A tryptophan on a β-strand of the ribosomal silencing factor RsfS sits at the heart of this site, in a hydrophobic patch bordered by charged residues. The binder is a 70-residue helical minibinder. Structures and rankings alike come from prediction, with no affinity measured.

Target: MAATAATSKAKEAPEKDPGTSEELLARIVEFLESEKAEELVQIDLRGHSEIADYMVICSGRSTRQVTALAEKLTEMIKLEFGRFAKIEGKSQGDWVLIDTGDVIVHIFRPEVREFYQLEKMWLPSGDTEAG

Starting binder: QPMSWESEEGSFIRRTALTFGAVPGVTDKEAERILAEVREEGPLGQDEALERTFAKLAALQEEKLAAAAQ

The two are predicted to dock like this:
């Protein structure tokens, strides 16, 4: 268990439990990585925006993979957390957003992600700065 | 073809602006004001509305970061 201690047991069957935002985030990240999402980035929105607690950004290699990731993620969230996530996207499926309430997930085609260069907007992604 | 800001296409723009507009230096209210500016620029397709929205957000962030670095 190179990355985490025993507290990160992947399978606490939390049926019906909507989970905390941190539990939801951890599971979303694990799921997207297991489904081969690429270039995954997590961003803490608390203290910056009220729309969600966290944002996850990743890439899918094709429009088909982007769409499949979004649909599979939504299904996992409903089955494991009882939440009804909403998928919104560009009309071509090049960039989709999944709103799970506490966590918002953006899945891009790499070319679209590079075109918007949203990482530049997050260059100072360091969070806490001692005063 | 112009999109409707009340549709899923408009919702996508608002949600992406509010998540990415939450970067340091740009508040939710400023992002909402930028969305209103783009809406007022006339009927737009989703792609153009997205591009204008994020161009304005990036410019505002740069302006604020430059001011803070003074």
């Amino acid at each position: 268990m190179a990355a985490t201690a025993a507290t990160s047991k992947a399978k606490e069957a939390p049926e019906k439990d909507p989970g905390t935002s941190e539990e939801l985030l951890a599971r979303i990240v694990e799921f997207l990585e297991s489904e081969k999402a690429e270039e995954l980035v997590q961003i803490d929105l608390r203290g910056h925006s009220e729309i969600a607690d966290y944002m996850v950004i990743c890439s899918g290699r094709s429009t088909r993979q982007v769409t499949a990731l979004a649909e599979k993620l939504t299904e996992m969230i409903k089955l494991e957390f009882g939440r009804f996530a909403k998928i919104e996207g560009k009309s071509q499926g090049d960039w989709v957003l999944i709103d799970t309430g506490d966590v918002i997930v953006h899945i891009f085609r790499p070319e679209v992600r590079e075109f918007y260069q949203l990482e530049k907007m997050w260059l100072p992604s360091g969070d806490t700065e001692a005063g | 073809q112009p999109m409707s800001w009340e549709s899923e296409e408009g919702s996508f723009i608002r949600r992406t602006a509010l998540t990415f507009g939450a970067v340091p230096g740009v508040t939710d209210k400023e992002a909402e004001r930028i969305l209103a500016e783009v809406r007022e620029e006339g009927p737009l397709g989703q792609d153009e509305a997205l591009e204008r929205t994020f161009a304005k957000l990036a410019a505002l962030q740069e302006e604020k970061l430059a001011a803070a670095a003074q």

Binder helix 1 lays F12, T16 and F20 against that tryptophan, target W95, while binder R15 pairs with target E88 and D99. On helix 2, D28 meets the target loop at S49 and E50. Helix 3 runs from target K90 to M121. Each mutant is made from the best design so far, the incumbent.

The first mutant, E9→L with V23→K on helix 1, scores far below the start. No reliable pose is predicted. Binder E9 only grazes target S91, whereas V23 rests against target M121 and W122, so a charge in that greasy spot is the likelier culprit.

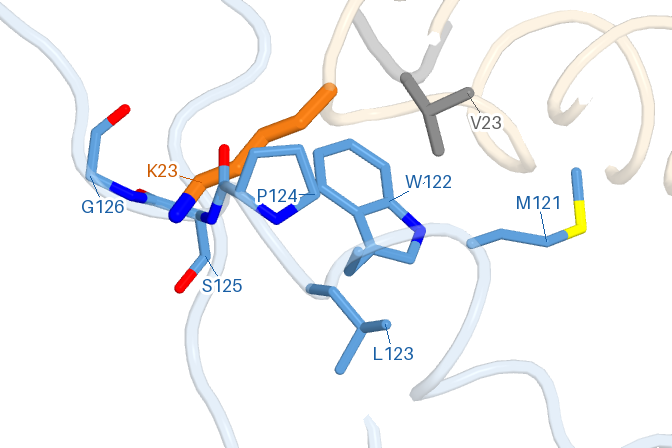
V23→K laid onto the earlier pose near target M121 and W122, with the old side chain gray, the new one orange and target residues blue. Only one of the repeated predictions is pictured each time, with dashes for its possible hydrogen bonds; some don't hold up in repeat predictions, and the text doesn't count them.

F54→W on helix 3 scores about level with the incumbent and is not kept. The indole retains target L118, adds W95 and Y116, and hydrogen-bonds to the Y116 backbone. However, binder T19 loses target I51 and I104, and binder F20 trades target M55 for M121, which may cancel the gain.

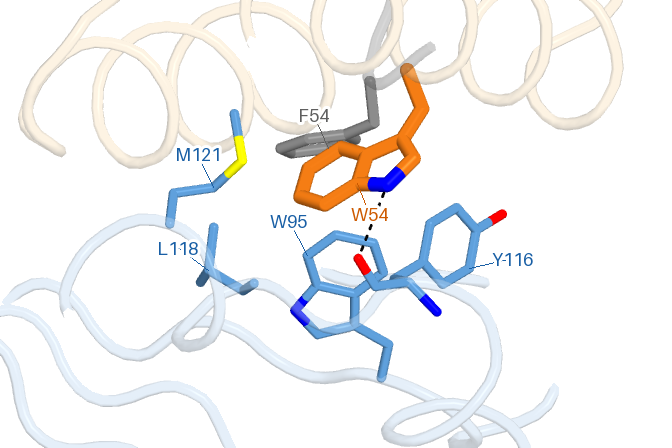
F54→W beside target W95, Y116, L118 and M121.

Combining F12→W and F20→T drops the score far below the incumbent's, leaving no trustworthy complex. Binder F12 normally covers target E88 through K90, W95 and L97, while F20 sits among target M55, I57, W95, H106, F108 and L118. A small polar threonine probably cannot fill that pocket, though neither edit is isolated.

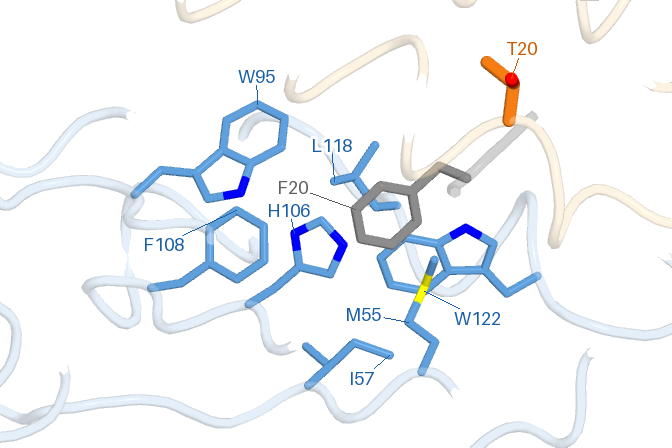
F20→T among target M55, I57, W95, H106, F108 and L118.

With Q46→E and Q61→H on helix 3, the mutant scores far below the incumbent. Originally, binder Q46 leans on target K90 and Q61 hydrogen-bonds to the backbone of target M121. The mutant cannot be placed with confidence, and these peripheral contacts do not explain so large a fall.

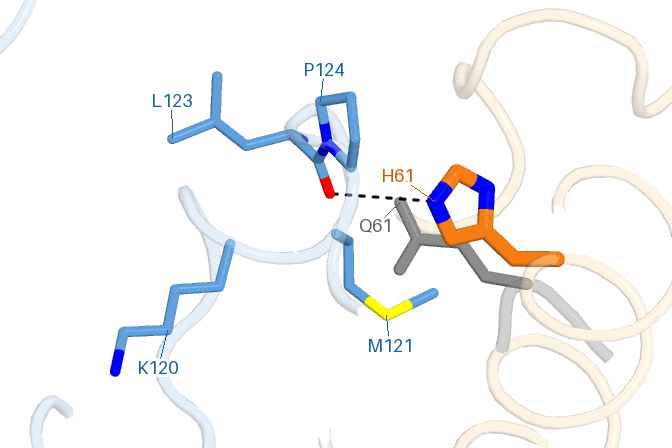
Q61→H near target K120 and M121.

R15→P plus L57→M lands far below the incumbent, without a dependable pose. Proline cannot replace the salt bridges to target E88 and D99, and it lacks the backbone NH needed in mid-helix. That seems more damaging than changing binder L57 on helix 3, which only brushes target M121.

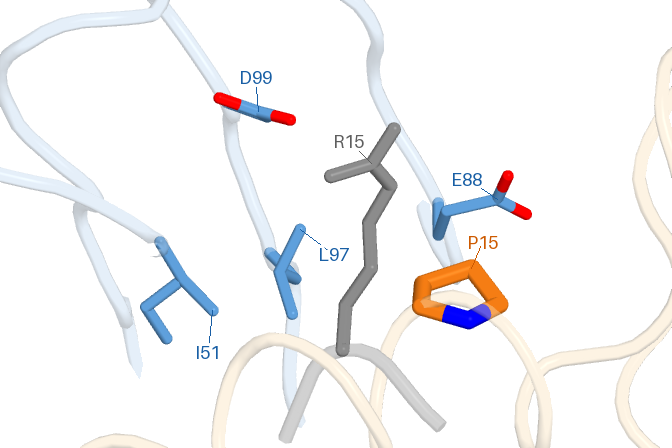
R15→P facing target E88, L97 and D99.

T19→I with F20→I, neighbors on helix 1, scores far below the incumbent and yields no credible pose. Binder T19 lies against target I51, M55 and I104 and makes a hydrogen bond to H106, which needs the hydroxyl that isoleucine lacks. At binder position 20, a shorter, branched side chain probably fills the pocket less well than phenylalanine's flat ring. Either loss could be responsible.

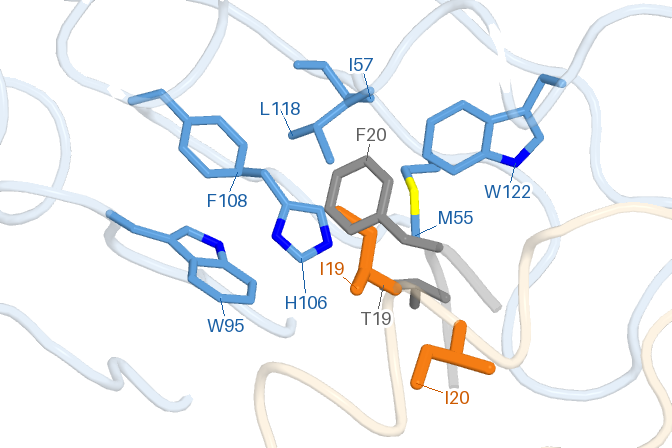
T19→I and F20→I near target M55, W95, H106 and F108.

S11→N together with R15→K, both on helix 1, scores far above the start and becomes the incumbent. Binder K15 keeps the salt bridges to target E88 and D99 and the L97 contact, and also lies against I51 and E88. Binder N11 gives up serine's hydrogen bond to target E88, and binder V23 shifts from target M121 to I43. The shorter lysine may fit the acidic pair better, but the credit cannot be divided.

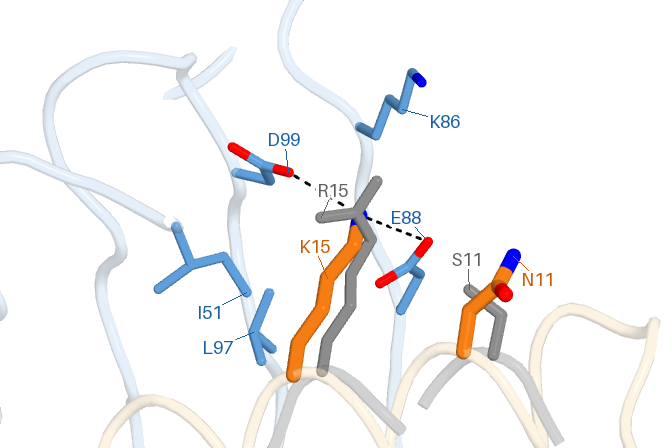
R15→K and S11→N near target I51, E88, L97 and D99.

Q46→E alone scores below the new incumbent. Here binder Q46 hydrogen-bonds to the backbone of target G89, while glutamate makes no lasting contact. The likely reason is that an amide can donate a hydrogen bond and a carboxylate cannot.

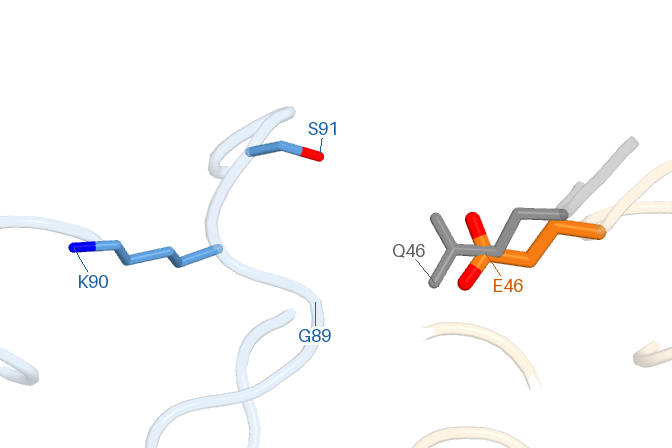
Q46→E beside target G89, K90 and S91.

E8→Y with D28→T comes in below the incumbent. Binder D28 hydrogen-bonds to target S49 and the E50 backbone, whereas threonine hardly reaches that loop. On helix 1, Y8 also has less contact with target E88 than E8 does, so both edits may contribute.

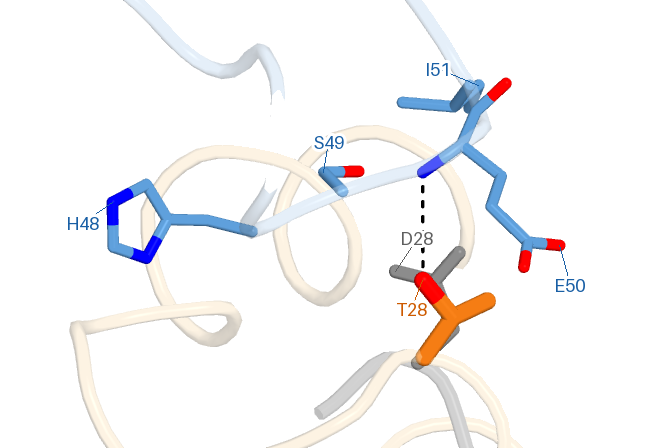
D28→T at the target loop of H48, S49 and E50.

The mutant carrying F12→W and A58→I scores below the incumbent. Binder W12 keeps phenylalanine's partners and adds target K90, while I58 on helix 3 settles against target M121, which alanine only skims. The added contacts do not account for the decline.

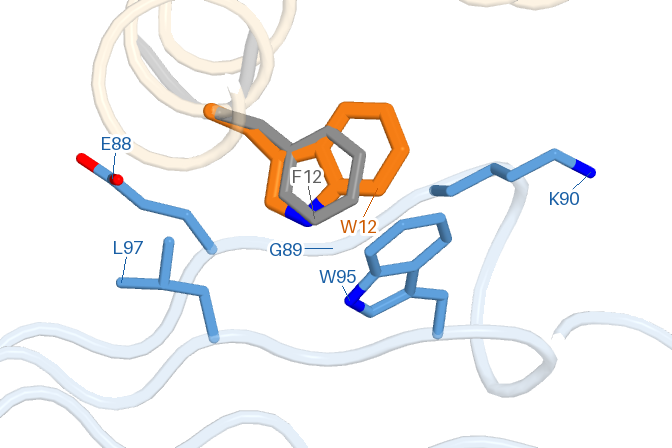
F12→W against target E88, G89, K90, W95 and L97.

On its own, D28→S puts the score below the incumbent's. Serine loses the hydrogen bonds to target S49 and the E50 backbone, as threonine does. Aspartate's modelled grip on this loop apparently outweighs any repulsion from the nearby E50 side chain.

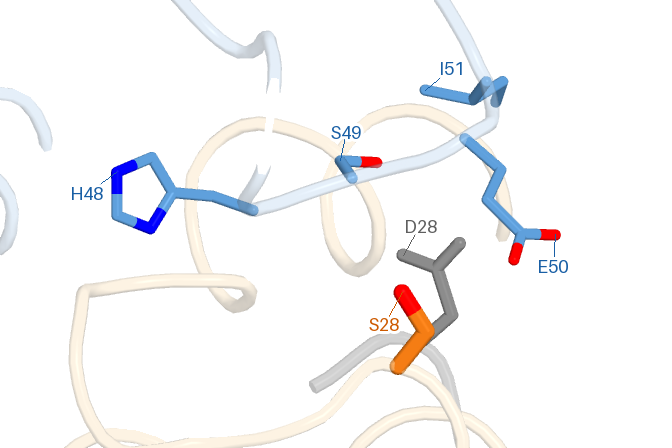
D28→S near target H48, S49 and E50.

Pairing K15→Y with Q61→W gives a score below the incumbent's. Tyrosine hydrogen-bonds to target D99 but forfeits both salt bridges. Binder W61 spreads over target M121 through P124 and loses the backbone hydrogen bond. The missing charge is a plausible cause, though the bulky tryptophan may share the blame.

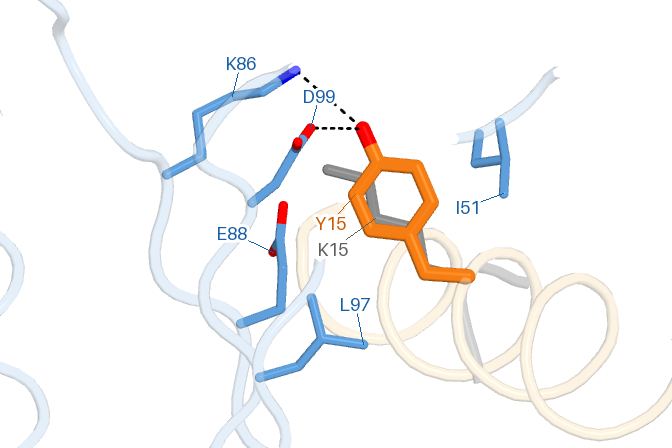
K15→Y among target I51, E88, L97 and D99.

N11→L plus L65→K scores below the incumbent. Either residue at binder position 11 merely grazes target E88, and K65, late in helix 3, just reaches target M121 where leucine has no stable partner. Such faint contacts leave the result unexplained.

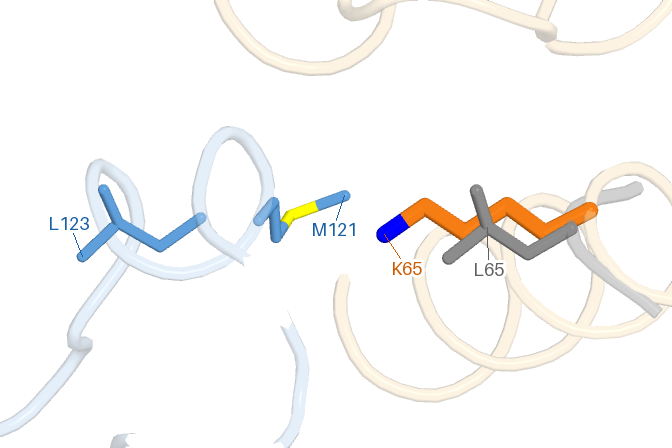
L65→K near target M121 and L123.

Q61→K scores above the incumbent and replaces it. Glutamine's packing and backbone hydrogen bond at target M121 give way to glancing contact with K120 and M121. That bond is evidently dispensable in the model, but the contacts do not show why lysine helps.

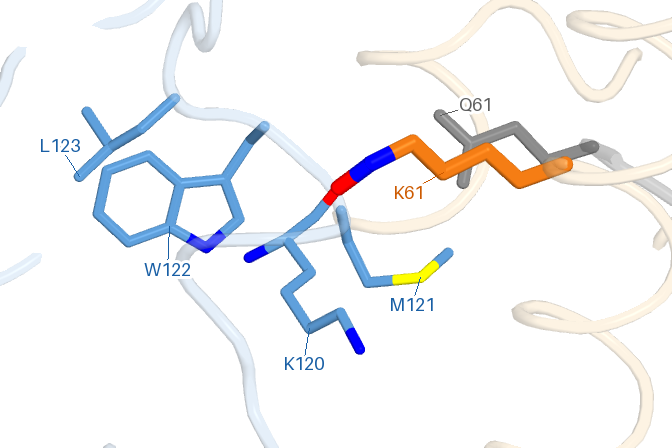
Q61→K beside target K120 and M121.

Combining P24→M and F54→W lifts the score above the incumbent's, and both edits carry forward. Binder M24 on helix 1 reaches target M121, where proline by now has no lasting partner. W54 keeps target W95, Y116 and L118 and adds M121, which binder F20 also gains, although a few contacts elsewhere are lost. Fuller burial of M121 may be the benefit. Since F54→W alone is neutral in the starting design, the gain could come from M24, the combination or the changed background.

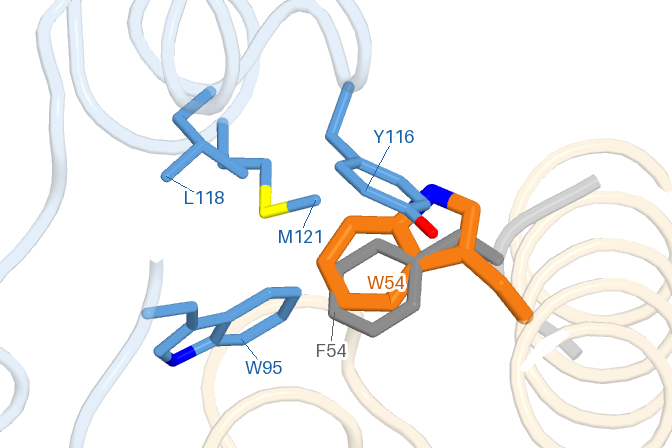
F54→W among target W95, Y116, L118 and M121.

L50→M with K61→R scores about even with the incumbent, which stays. Methionine on helix 3 rests on target W95 just as leucine does. Binder R61 adds a hydrogen bond to the target K120 backbone, with no evident net benefit.

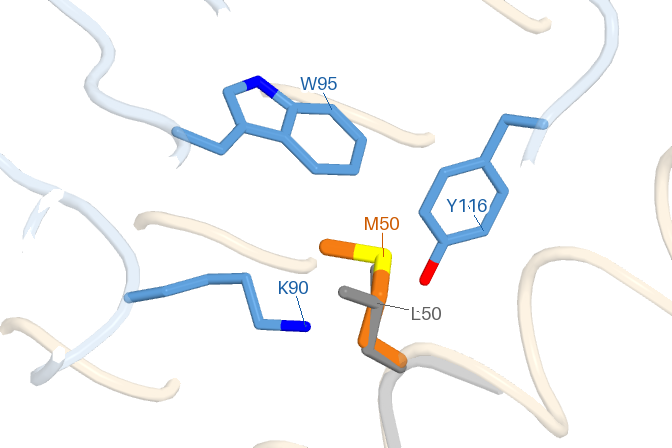
L50→M near target K90, W95 and Y116.

With N11→Y and A22→R on helix 1, the score falls below the incumbent's. Binder position 11 still only skims target E88. R22 keeps alanine's contact with target H48, adds L45 and hydrogen-bonds to the D44 backbone. Ordering a long, flexible side chain may cost more than it returns, but the contacts offer no clear cause.

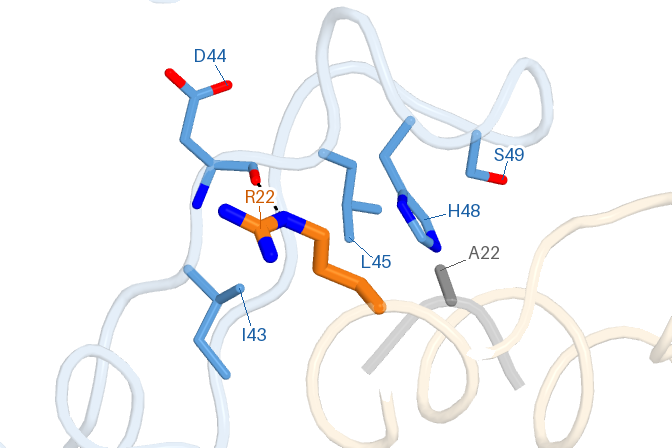
A22→R beside target D44, L45 and H48.

The best design overall carries S11→N, R15→K, P24→M, F54→W and Q61→K. It scores far above the start, with a confidently predicted interface.

Final binder: QPMSWESEEGNFIRKTALTFGAVMGVTDKEAERILAEVREEGPLGQDEALERTWAKLAALKEEKLAAAAQ

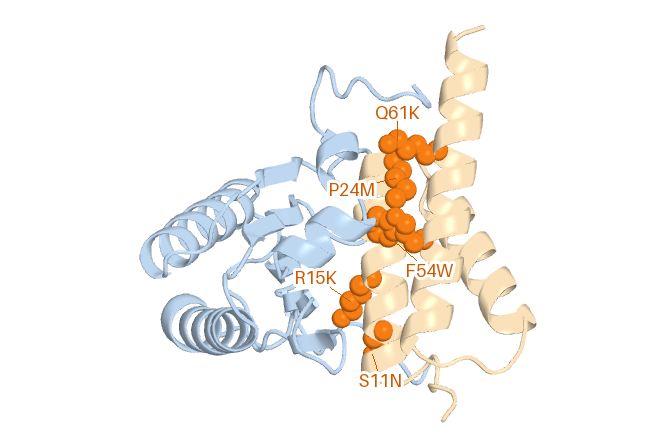
The final complex, target pale blue and binder pale orange, with side chains that differ from the start as orange spheres.

The predictions favor a binder with phenylalanines at 12 and 20 against target W95 and its hydrophobic neighbors, supported by binder T16 and by leucine or methionine at 50. Around that core they favor specific polar partners: lysine at binder 15 for target E88 and D99, threonine at 19 for H106, aspartate at 28 for the S49 loop, and glutamine at 46 for the G89 backbone. Binder D47 pairs with target K90, though it is never varied. Near target M121, the preferred arrangement is nonpolar, with binder V23, M24 and an aromatic at 54, and lysine at 61 on the rim.

Single edits argue against serine at 28 and glutamate at 46. Paired edits suggest, less firmly, avoiding a smaller residue at 20, a charge at 23, and proline or loss of the positive charge at 15. Bigger side chains that merely add contacts are no dependable route to better predicted binding.